# Substitutions in a minibinder against holo-[acyl-carrier-protein] synthase

The binder covers a stretch of β-sheet on Clostridium holo-[acyl-carrier-protein] synthase, where hydrophobic side chains lie beside small serines and a threonine, with charged residues at the rim. The 71-residue minibinder meets this surface with helices 3 and 4 and the loop between them. All structures and binding outcomes here are computed, and none comes from an experiment.

Target sequence: MIEGIGLKVFEITEFNKIININKEKFINDIFTSEERKYCEKRNNGSLAVRFAAKIAWMKATGEPDIFNFLDIEIVNDELGKPNIILYGEALLFFNKMKLHESILSLSHSKNIATAFVLLQK

Starting binder: MEEVFFFLVSKETMLKLVRERSKGRPLTKKEILDILFEILLEHIEKYGPPPEEDVEKFKKMLLEVLKEVKK

The two are predicted to dock like this:
């Protein structure tokens, strides 16, 4: 049963503006070392869509402002399928609400990153 | 006749599009969600990112479509 839905659409030029204010601080505050490693040889679209995915997850909870971005990690499996791994307060919330799955869909074009998250019991 | 938001089509139109893309075969929940996401991406490509108000209306419409397609 679906318990929450999050959708974030993000212009990649807006993402680039945000990171250029203080790139090192922004990247370290938002992305785990594993996410940074994965995106290291890829374009900024890969980071933008992961940022959108974290926002979509937080929106799906109905509590968009209480979670640490580092507690929500986007990890690709061996087939390249993205999944969400939760830590800290995000994991505690997920378990408290008796959720069992975060279903993630990601896409980016040249200019737009889109993330869609379903929280399911 | 139907309320259509910048980003959203009517529920009936969404149901029609989902059923057309199924090509008459039964769909899993995941396949329905993939079709709905594809429709969303096409709409964003054509009209650009929606305002947040329309995003919330889309979420409600999505839940209704999922209920009816499973019938």
């Amino acid at each position: 049963m679906i318990e929450g839905i999050g959708l974030k659409v993000f212009e990649i030029t807006e993402f680039n503006k945000i990171i250029n204010i203080n790139k090192e601080k922004f990247i370290n505050d938002i992305f785990t070392s594993e996410e940074r490693k994965y995106c290291e040889k890829r374009n900024n679209g890969s980071l933008a869509v992961r940022f959108a995915a974290k926002i979509a997850w937080m929106k799906a909870t109905g509590e968009p402002d209480i979670f640490n971005f580092l507690d929500i990690e986007i990890v690709n499996d061996e087939l390249g399928k993205p999944n969400i791994i939760l830590y800290g307060e995000a994991l505690l919330f997920f378990n408290k609400m008796k959720l069992h799955e975060s279903i993630l869909s990601l896409s980016h074009s040249k200019n737009i990153a889109t993330a869609f998250v379903l929280l399911q019991k | 006749m139907e309320e259509v938001f910048f980003f959203l089509v009517s529920k009936e139109t969404m149901l029609k599009l989902v059923r057309e893309r199924s090509k008459g075969r039964p769909l899993t929940k995941k396949e329905i969600l993939d079709i709905l996401f594809e429709i969303l991406l096409e709409h964003i490509e054509k009209y650009g990112p929606p305002p947040e108000e329309d995003v919330e209306k889309f979420k409600k419409m999505l839940l209704e479509v999922l209920k009816e397609v499973k019938k």

Helix 3 crosses the strands carrying target Ser105 to Ser107 and Ile112 to Leu118, while helix 4 follows target Ile2 to Leu7. Each trial alters the baseline, the best binder so far.

## Trial 1: V55I

Binder Val55, in helix 4, rests on target Leu7. Lengthening it to isoleucine leaves predicted affinity about the same, and the starting design remains the baseline. The variant cannot be placed reliably, so what the extra carbon touches is unknown.

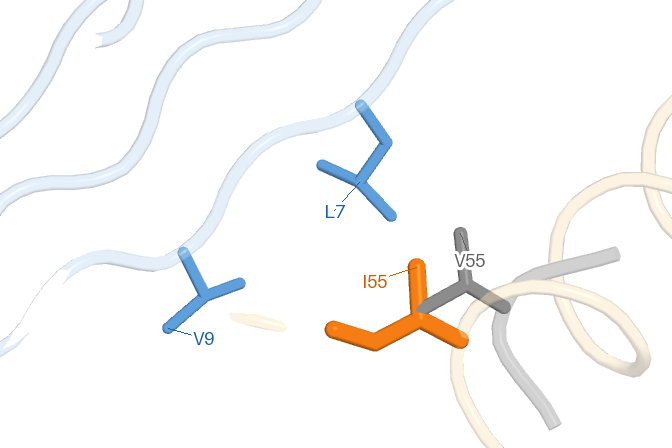
V55I near target Leu7 and Val9, with the old side chain gray, the new one orange and target residues blue. In every panel, a dashed line is a polar contact in that particular model; the text follows the consensus of the predictions, so the two can differ.

## Trial 2: F37W and L62D

Phe37 in helix 3 covers target Ser105, Leu106, Ser107, Thr114 and Phe116, while Leu62 in helix 4 meets target Ile5 and Phe116. The pair is disfavored by the calculation and dropped. No dependable pose emerges. The indole may be too bulky, or the aspartate costly to bury, but the two cannot be separated.

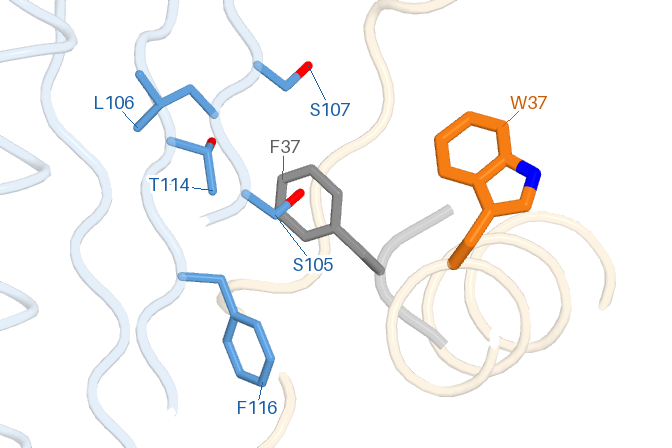
F37W with target Ser105, Leu106, Ser107, Thr114 and Phe116.

## Trial 3: L33M, L40V and V55Q

In helix 3, Leu33 touches target Leu118, and Leu40 shares target Leu7 with Val55 of helix 4. Predicted affinity rises, and all three substitutions enter the baseline.

Met33 spreads over target Ile103, Phe116, Val117 and Leu118, while Val40 only grazes Leu7. Gln55 lies against target Val9 and hydrogen-bonds to its backbone. Elsewhere, binder Pro50 reaches Val9, and Glu52 and Glu56 gain salt bridges to target Lys8 and Lys59, respectively. A flexible methionine and an amide that satisfies exposed backbone both plausibly help, though neither is tested alone.

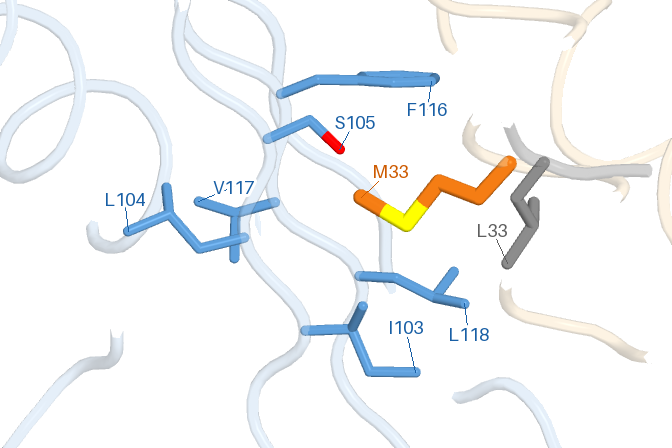
L33M with target Ile103 to Ser105 and Phe116 to Leu118.

## Trial 4: K59A

The binder's Lys59, in helix 4, leans on target Ile5 and hydrogen-bonds to the backbone of the target's own Lys59. Trimming it to alanine is predicted to strengthen binding, and the change is kept.

Ala59 just brushes target Ile5 and Leu7. Binder Leu66 gains target Leu118, while Ile44 loses target Ile112. A small, neutral residue may let the helix settle against the sheet, and it removes a positive charge near a target lysine.

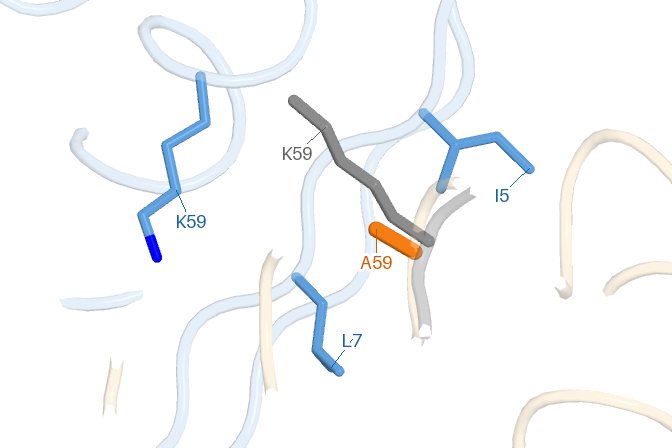
Binder K59A with target Ile5, Leu7 and Lys59.

## Trial 5: E56D, L63I and L66M

Along helix 4, Glu56 packs and pairs with target Lys59, Leu63 touches target Ile2 and Ile5, and Leu66 touches target Ile2 and Leu118. The calculation shows no real preference, so the baseline stands. Asp56 keeps the salt bridge, Ile63 sits on target Gly4 and Ile5, and Met66 retains the leucine's partners. Similar chemistry seems to do a similar job.

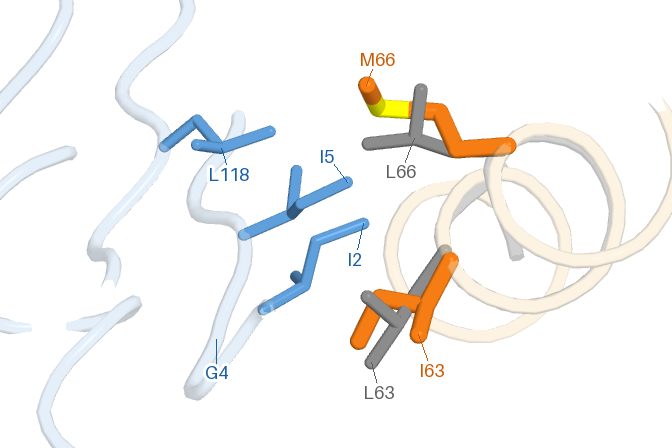
L66M and L63I with target Ile2, Gly4, Ile5 and Leu118.

## Trial 6: L66V

Leu66, late in helix 4, spans target Ile2 and Leu118. With valine, predicted affinity hardly moves, and leucine stays. Val66 reaches only Ile2, which suggests that the Leu118 contact from this position is worth little.

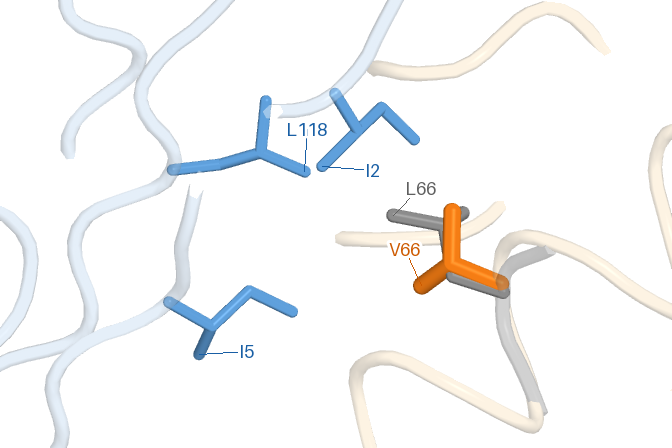
L66V with target Ile2, Ile5 and Leu118.

## Trial 7: L41F, A59L and L62D

Leu41 in helix 3 sits on target Ser107 and Thr114. In helix 4, Ala59 skims target Ile5 and Leu7, and Leu62 meets target Phe116. Together the substitutions are predicted to destabilize the complex severely, and they are discarded.

There is no trustworthy pose to read. Two larger side chains could crowd the sheet, and Asp62 again brings charge toward a hydrophobic surface, but any of the three could be responsible.

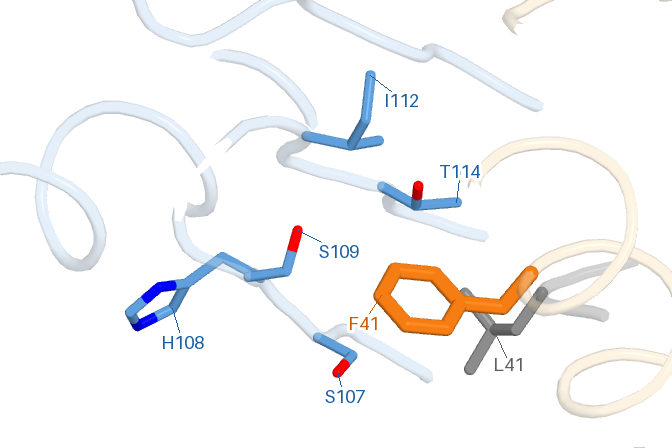
L41F with target Ser107, His108, Ser109, Ile112 and Thr114.

## Trial 8: F37R, V40K and E52K

Binder Phe37 covers the patch around target Ser107 and Phe116, Val40 grazes target Leu7, and Glu52 in helix 4 pairs with target Lys8 and Lys59. Predicted affinity falls steeply, leaving the baseline in place.

The variant's placement is uncertain. Presumably the positive charges at 37 and 40 suit the uncharged sheet poorly, while Lys52 would repel the lysines that glutamate attracts.

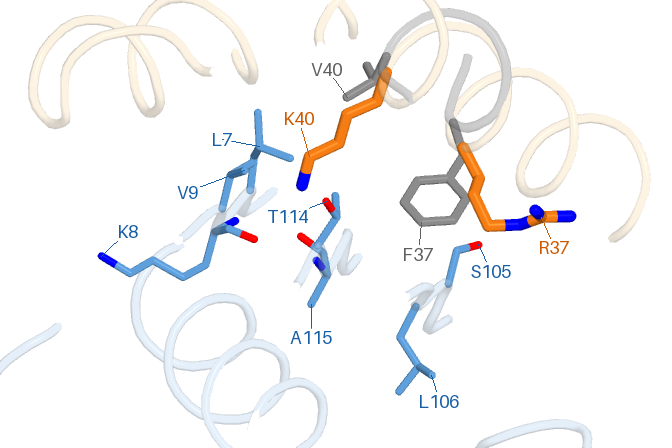
F37R and V40K laid onto the earlier design's pose, with target Leu7 to Val9, Ser105, Leu106, Thr114 and Ala115.

## Trial 9: V40E

Binder Val40 makes only glancing contact with target Leu7. Glutamate here is predicted to weaken binding and is not kept. It touches Leu7 just as lightly, while binder Pro49 gains target Phe10 and Glu11, and Leu66 loses target Leu118. These shifts do not clearly explain the result; the likelier cost is partly desolvating a carboxylate beside a leucine.

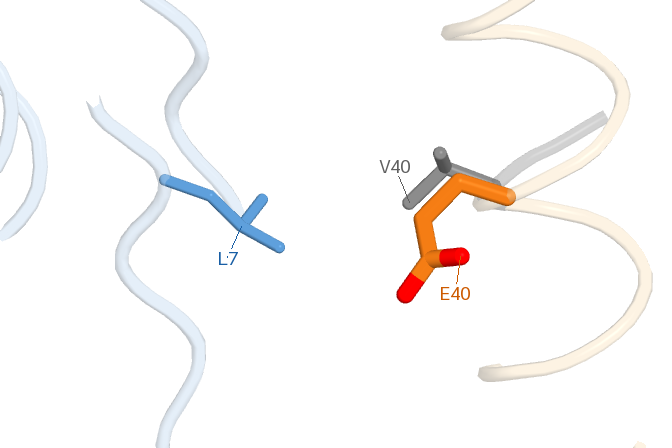
V40E beside target Leu7.

## Trial 10: D34N

Asp34 in helix 3 is just within reach of target Ser105. Its amide counterpart is neither favored nor disfavored by the calculation, so aspartate remains. Asn34 is equally peripheral. Binder Lys30 leaves target Ile103 and approaches the like charge of target Lys81, with no evident net cost.

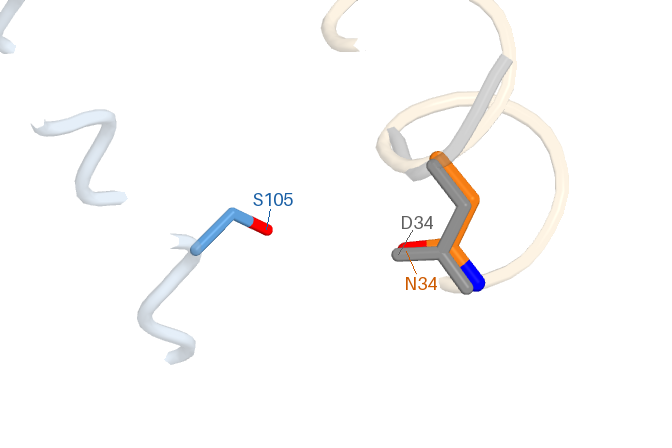
D34N beside target Ser105.

## Trial 11: D34Q

The same Asp34, at the fringe of target Ser105, now becomes a longer amide. Predicted affinity holds level and the baseline is unchanged. Gln34 finds no consistent partner, suggesting that this position contributes little to the interface.

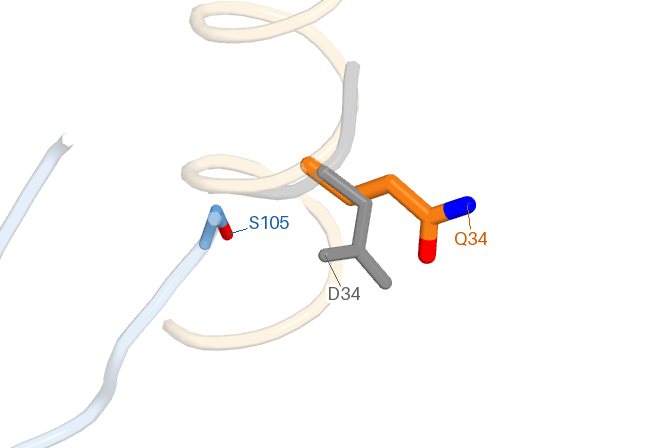
D34Q with target Ser105.

## Trial 12: M33N and F37S

These residues lie a turn apart in helix 3. Met33 covers target Ile103, Leu104 and Phe116 to Leu118, and Phe37 covers target Ser105 to Ser107, Thr114 and Phe116. The calculation strongly disfavors the pair, and it is dropped.

Asn33 hydrogen-bonds to target Ser105 and the Phe116 backbone while still touching Phe116 and Leu118, and Ser37 hydrogen-bonds to target Ser107. However, binder Leu41 loses target Thr114, and Pro49 and Pro50 lose target Val9. New hydrogen bonds apparently cannot replace broad nonpolar packing, perhaps because water already satisfies those polar groups.

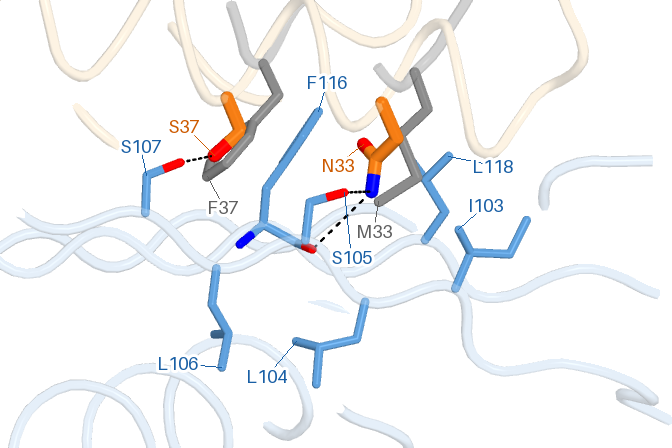
M33N and F37S with target Ile103 to Ser107, Phe116 and Leu118.

## Trial 13: E56D and L62S

In helix 4, Glu56 lies against target Lys59 in a salt bridge, and Leu62 touches target Phe116. This combination is predicted to stabilize the complex and becomes the baseline.

Asp56 preserves the bridge, and Ser62 sits against target Ile5. Binder Met33, Leu36 and Val40 gain packing with target Ile5, Phe116 and Leu7, respectively, although Met33 loses target Ile103 and Pro49 loses target Val9. A small, uncharged residue at 62 may make room for helix 3 to seat more closely. Neither substitution is tested alone, so the credit belongs to the pair.

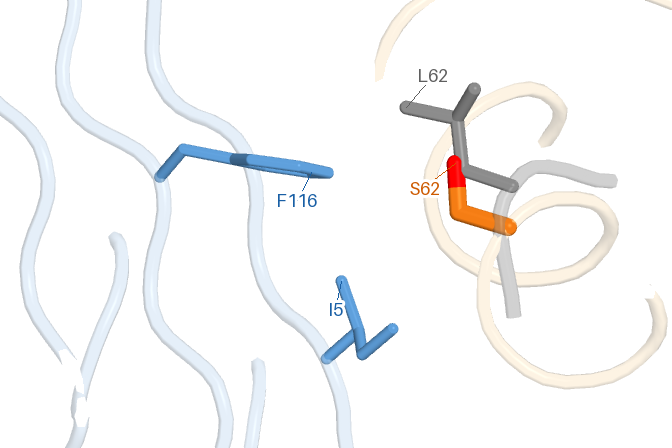
L62S with target Ile5 and Phe116.

## Trial 14: E52R and F58E

Also in helix 4, Glu52 bridges target Lys8 and Lys59, while Phe58 lies across target Leu7 and Phe116. A large fall in predicted affinity follows, and neither substitution is retained.

Arg52 faces the like charge of target Lys59, with the salt bridges gone. Glu58 keeps Leu7 but loses Phe116, and binder Met33 and Ser62 slip off target Ile5. Repulsion at the rim and a charge in place of an aromatic ring probably both contribute.

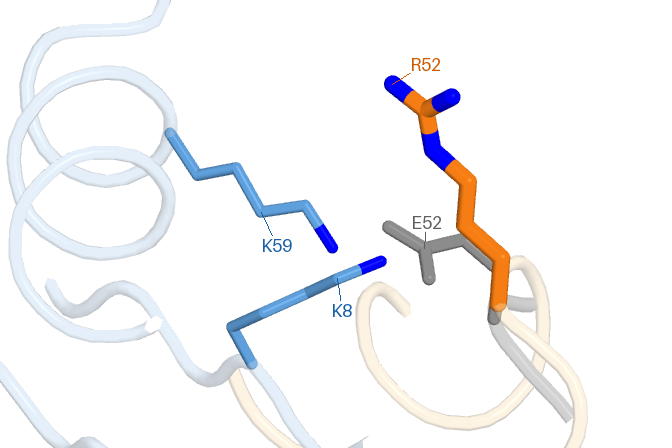
E52R with target Lys8 and Lys59.

## Trial 15: L66I

In the present baseline, binder Leu66 rests on target Leu118. Its isomer makes little difference to predicted binding and is not adopted. Ile66 only brushes target Ile5. Binder Met33 and Ser62 lose Ile5, while Met33 gains target Ile103, Leu104 and Val117, so the changes may roughly cancel.

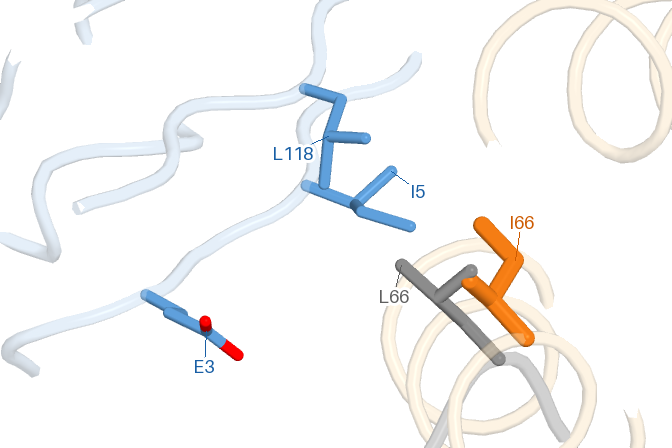
L66I with target Glu3, Ile5 and Leu118.

## Trial 16: D54E and L63A

Asp54 in helix 4 has no regular target partner, whereas Leu63 lies along target Glu3, Gly4 and Ile5. The computed stability of the complex is essentially unchanged, and the baseline holds. Glu54 also stays free, and Ala63 keeps only Ile5. Binder Met33 loses Ile5 and Leu66 loses target Leu118, yet this end of the interface seems to tolerate thinner packing.

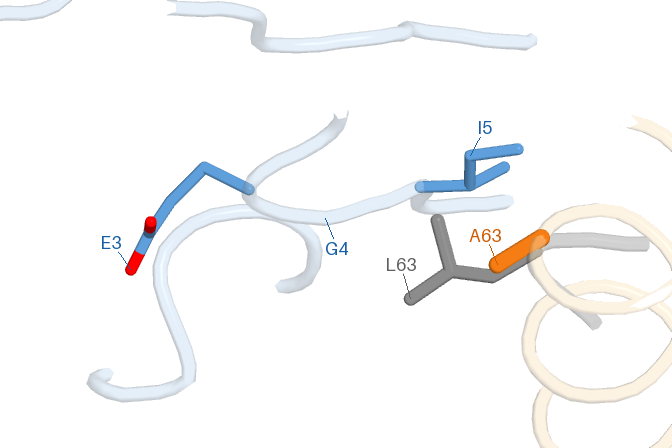
L63A with target Glu3, Gly4 and Ile5.

## Trial 17: F37V, L63A and K67E

Binder Phe37 spans target Ser105 to Ser107, Thr114 and Phe116. In helix 4, Leu63 follows target Glu3 to Ile5, and Lys67 scarcely reaches Glu3. The set is predicted to weaken binding greatly and is discarded.

Val37 retains only Ser107 and Thr114, Ala63 touches target Ile2 and Ile5, and Glu67 meets Ile2. Binder Leu41 and Pro49 lose target Thr114 and Ile112, respectively. Since L63A is tolerated in the previous trial, the missing ring is the likeliest cause, though K67E cannot be excluded.

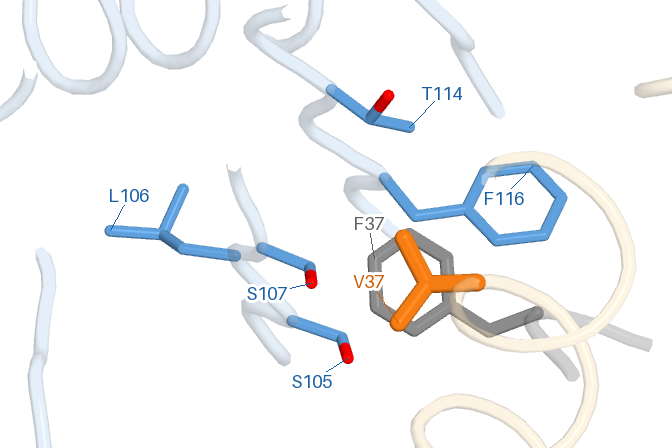
F37V with target Ser105, Leu106, Ser107, Thr114 and Phe116.

## The final design: L33M, L40V, V55Q, E56D, K59A and L62S

The best design comes from trial 13, and the calculation favors it over the start by a wide margin, with a confidently modelled interface.

Final binder: MEEVFFFLVSKETMLKLVRERSKGRPLTKKEIMDILFEIVLEHIEKYGPPPEEDQDKFAKMSLEVLKEVKK

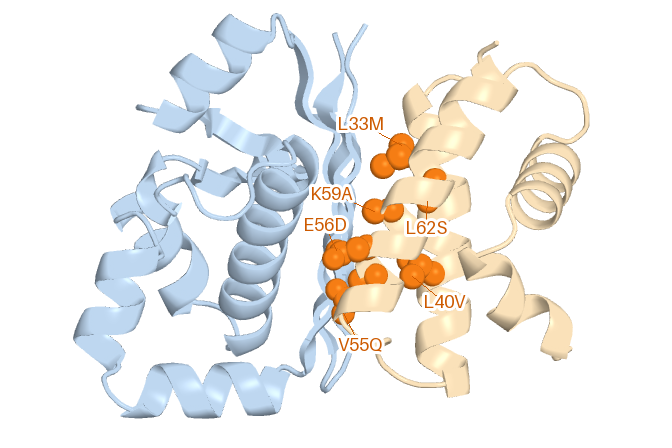
The whole final complex, with the target pale blue, the binder pale orange and side chains that differ from the start as orange spheres.

## What this target wants from a binder

The predictions favor a nonpolar core laid across the sheet. Binder Phe37 covers the patch from target Ser105 to Ser107 across to Thr114 and Phe116, and every variant replacing it is disfavored, although each carries other substitutions too. Around it, the favored design puts flexible Met33 on target Ile5, Phe116 and Leu118, and aromatic Phe58 on target Leu7 and Phe116. Aliphatic residues at binder positions 36, 40, 41 and 44 extend the packing toward target Val9 and Ile112.

Where helix 4 passes target Ile5, the predictions favor small, uncharged residues, alanine at 59 and serine at 62. The favored polar groups have definite partners: Gln55 bonds to the backbone of target Val9, Glu52 pairs with target Lys8 and Lys59, and Asp56 also pairs with Lys59. Binder positions 34, 54, 63 and 66 appear tolerant of the replacements tried.

The calculations argue against charge at binder position 40 and, from combined substitutions only, at 37, 58 and 62. With the same caution, they disfavor a positive residue at 52, added bulk at 41 and 59, and trading the packing of Met33 and Phe37 for hydrogen bonds.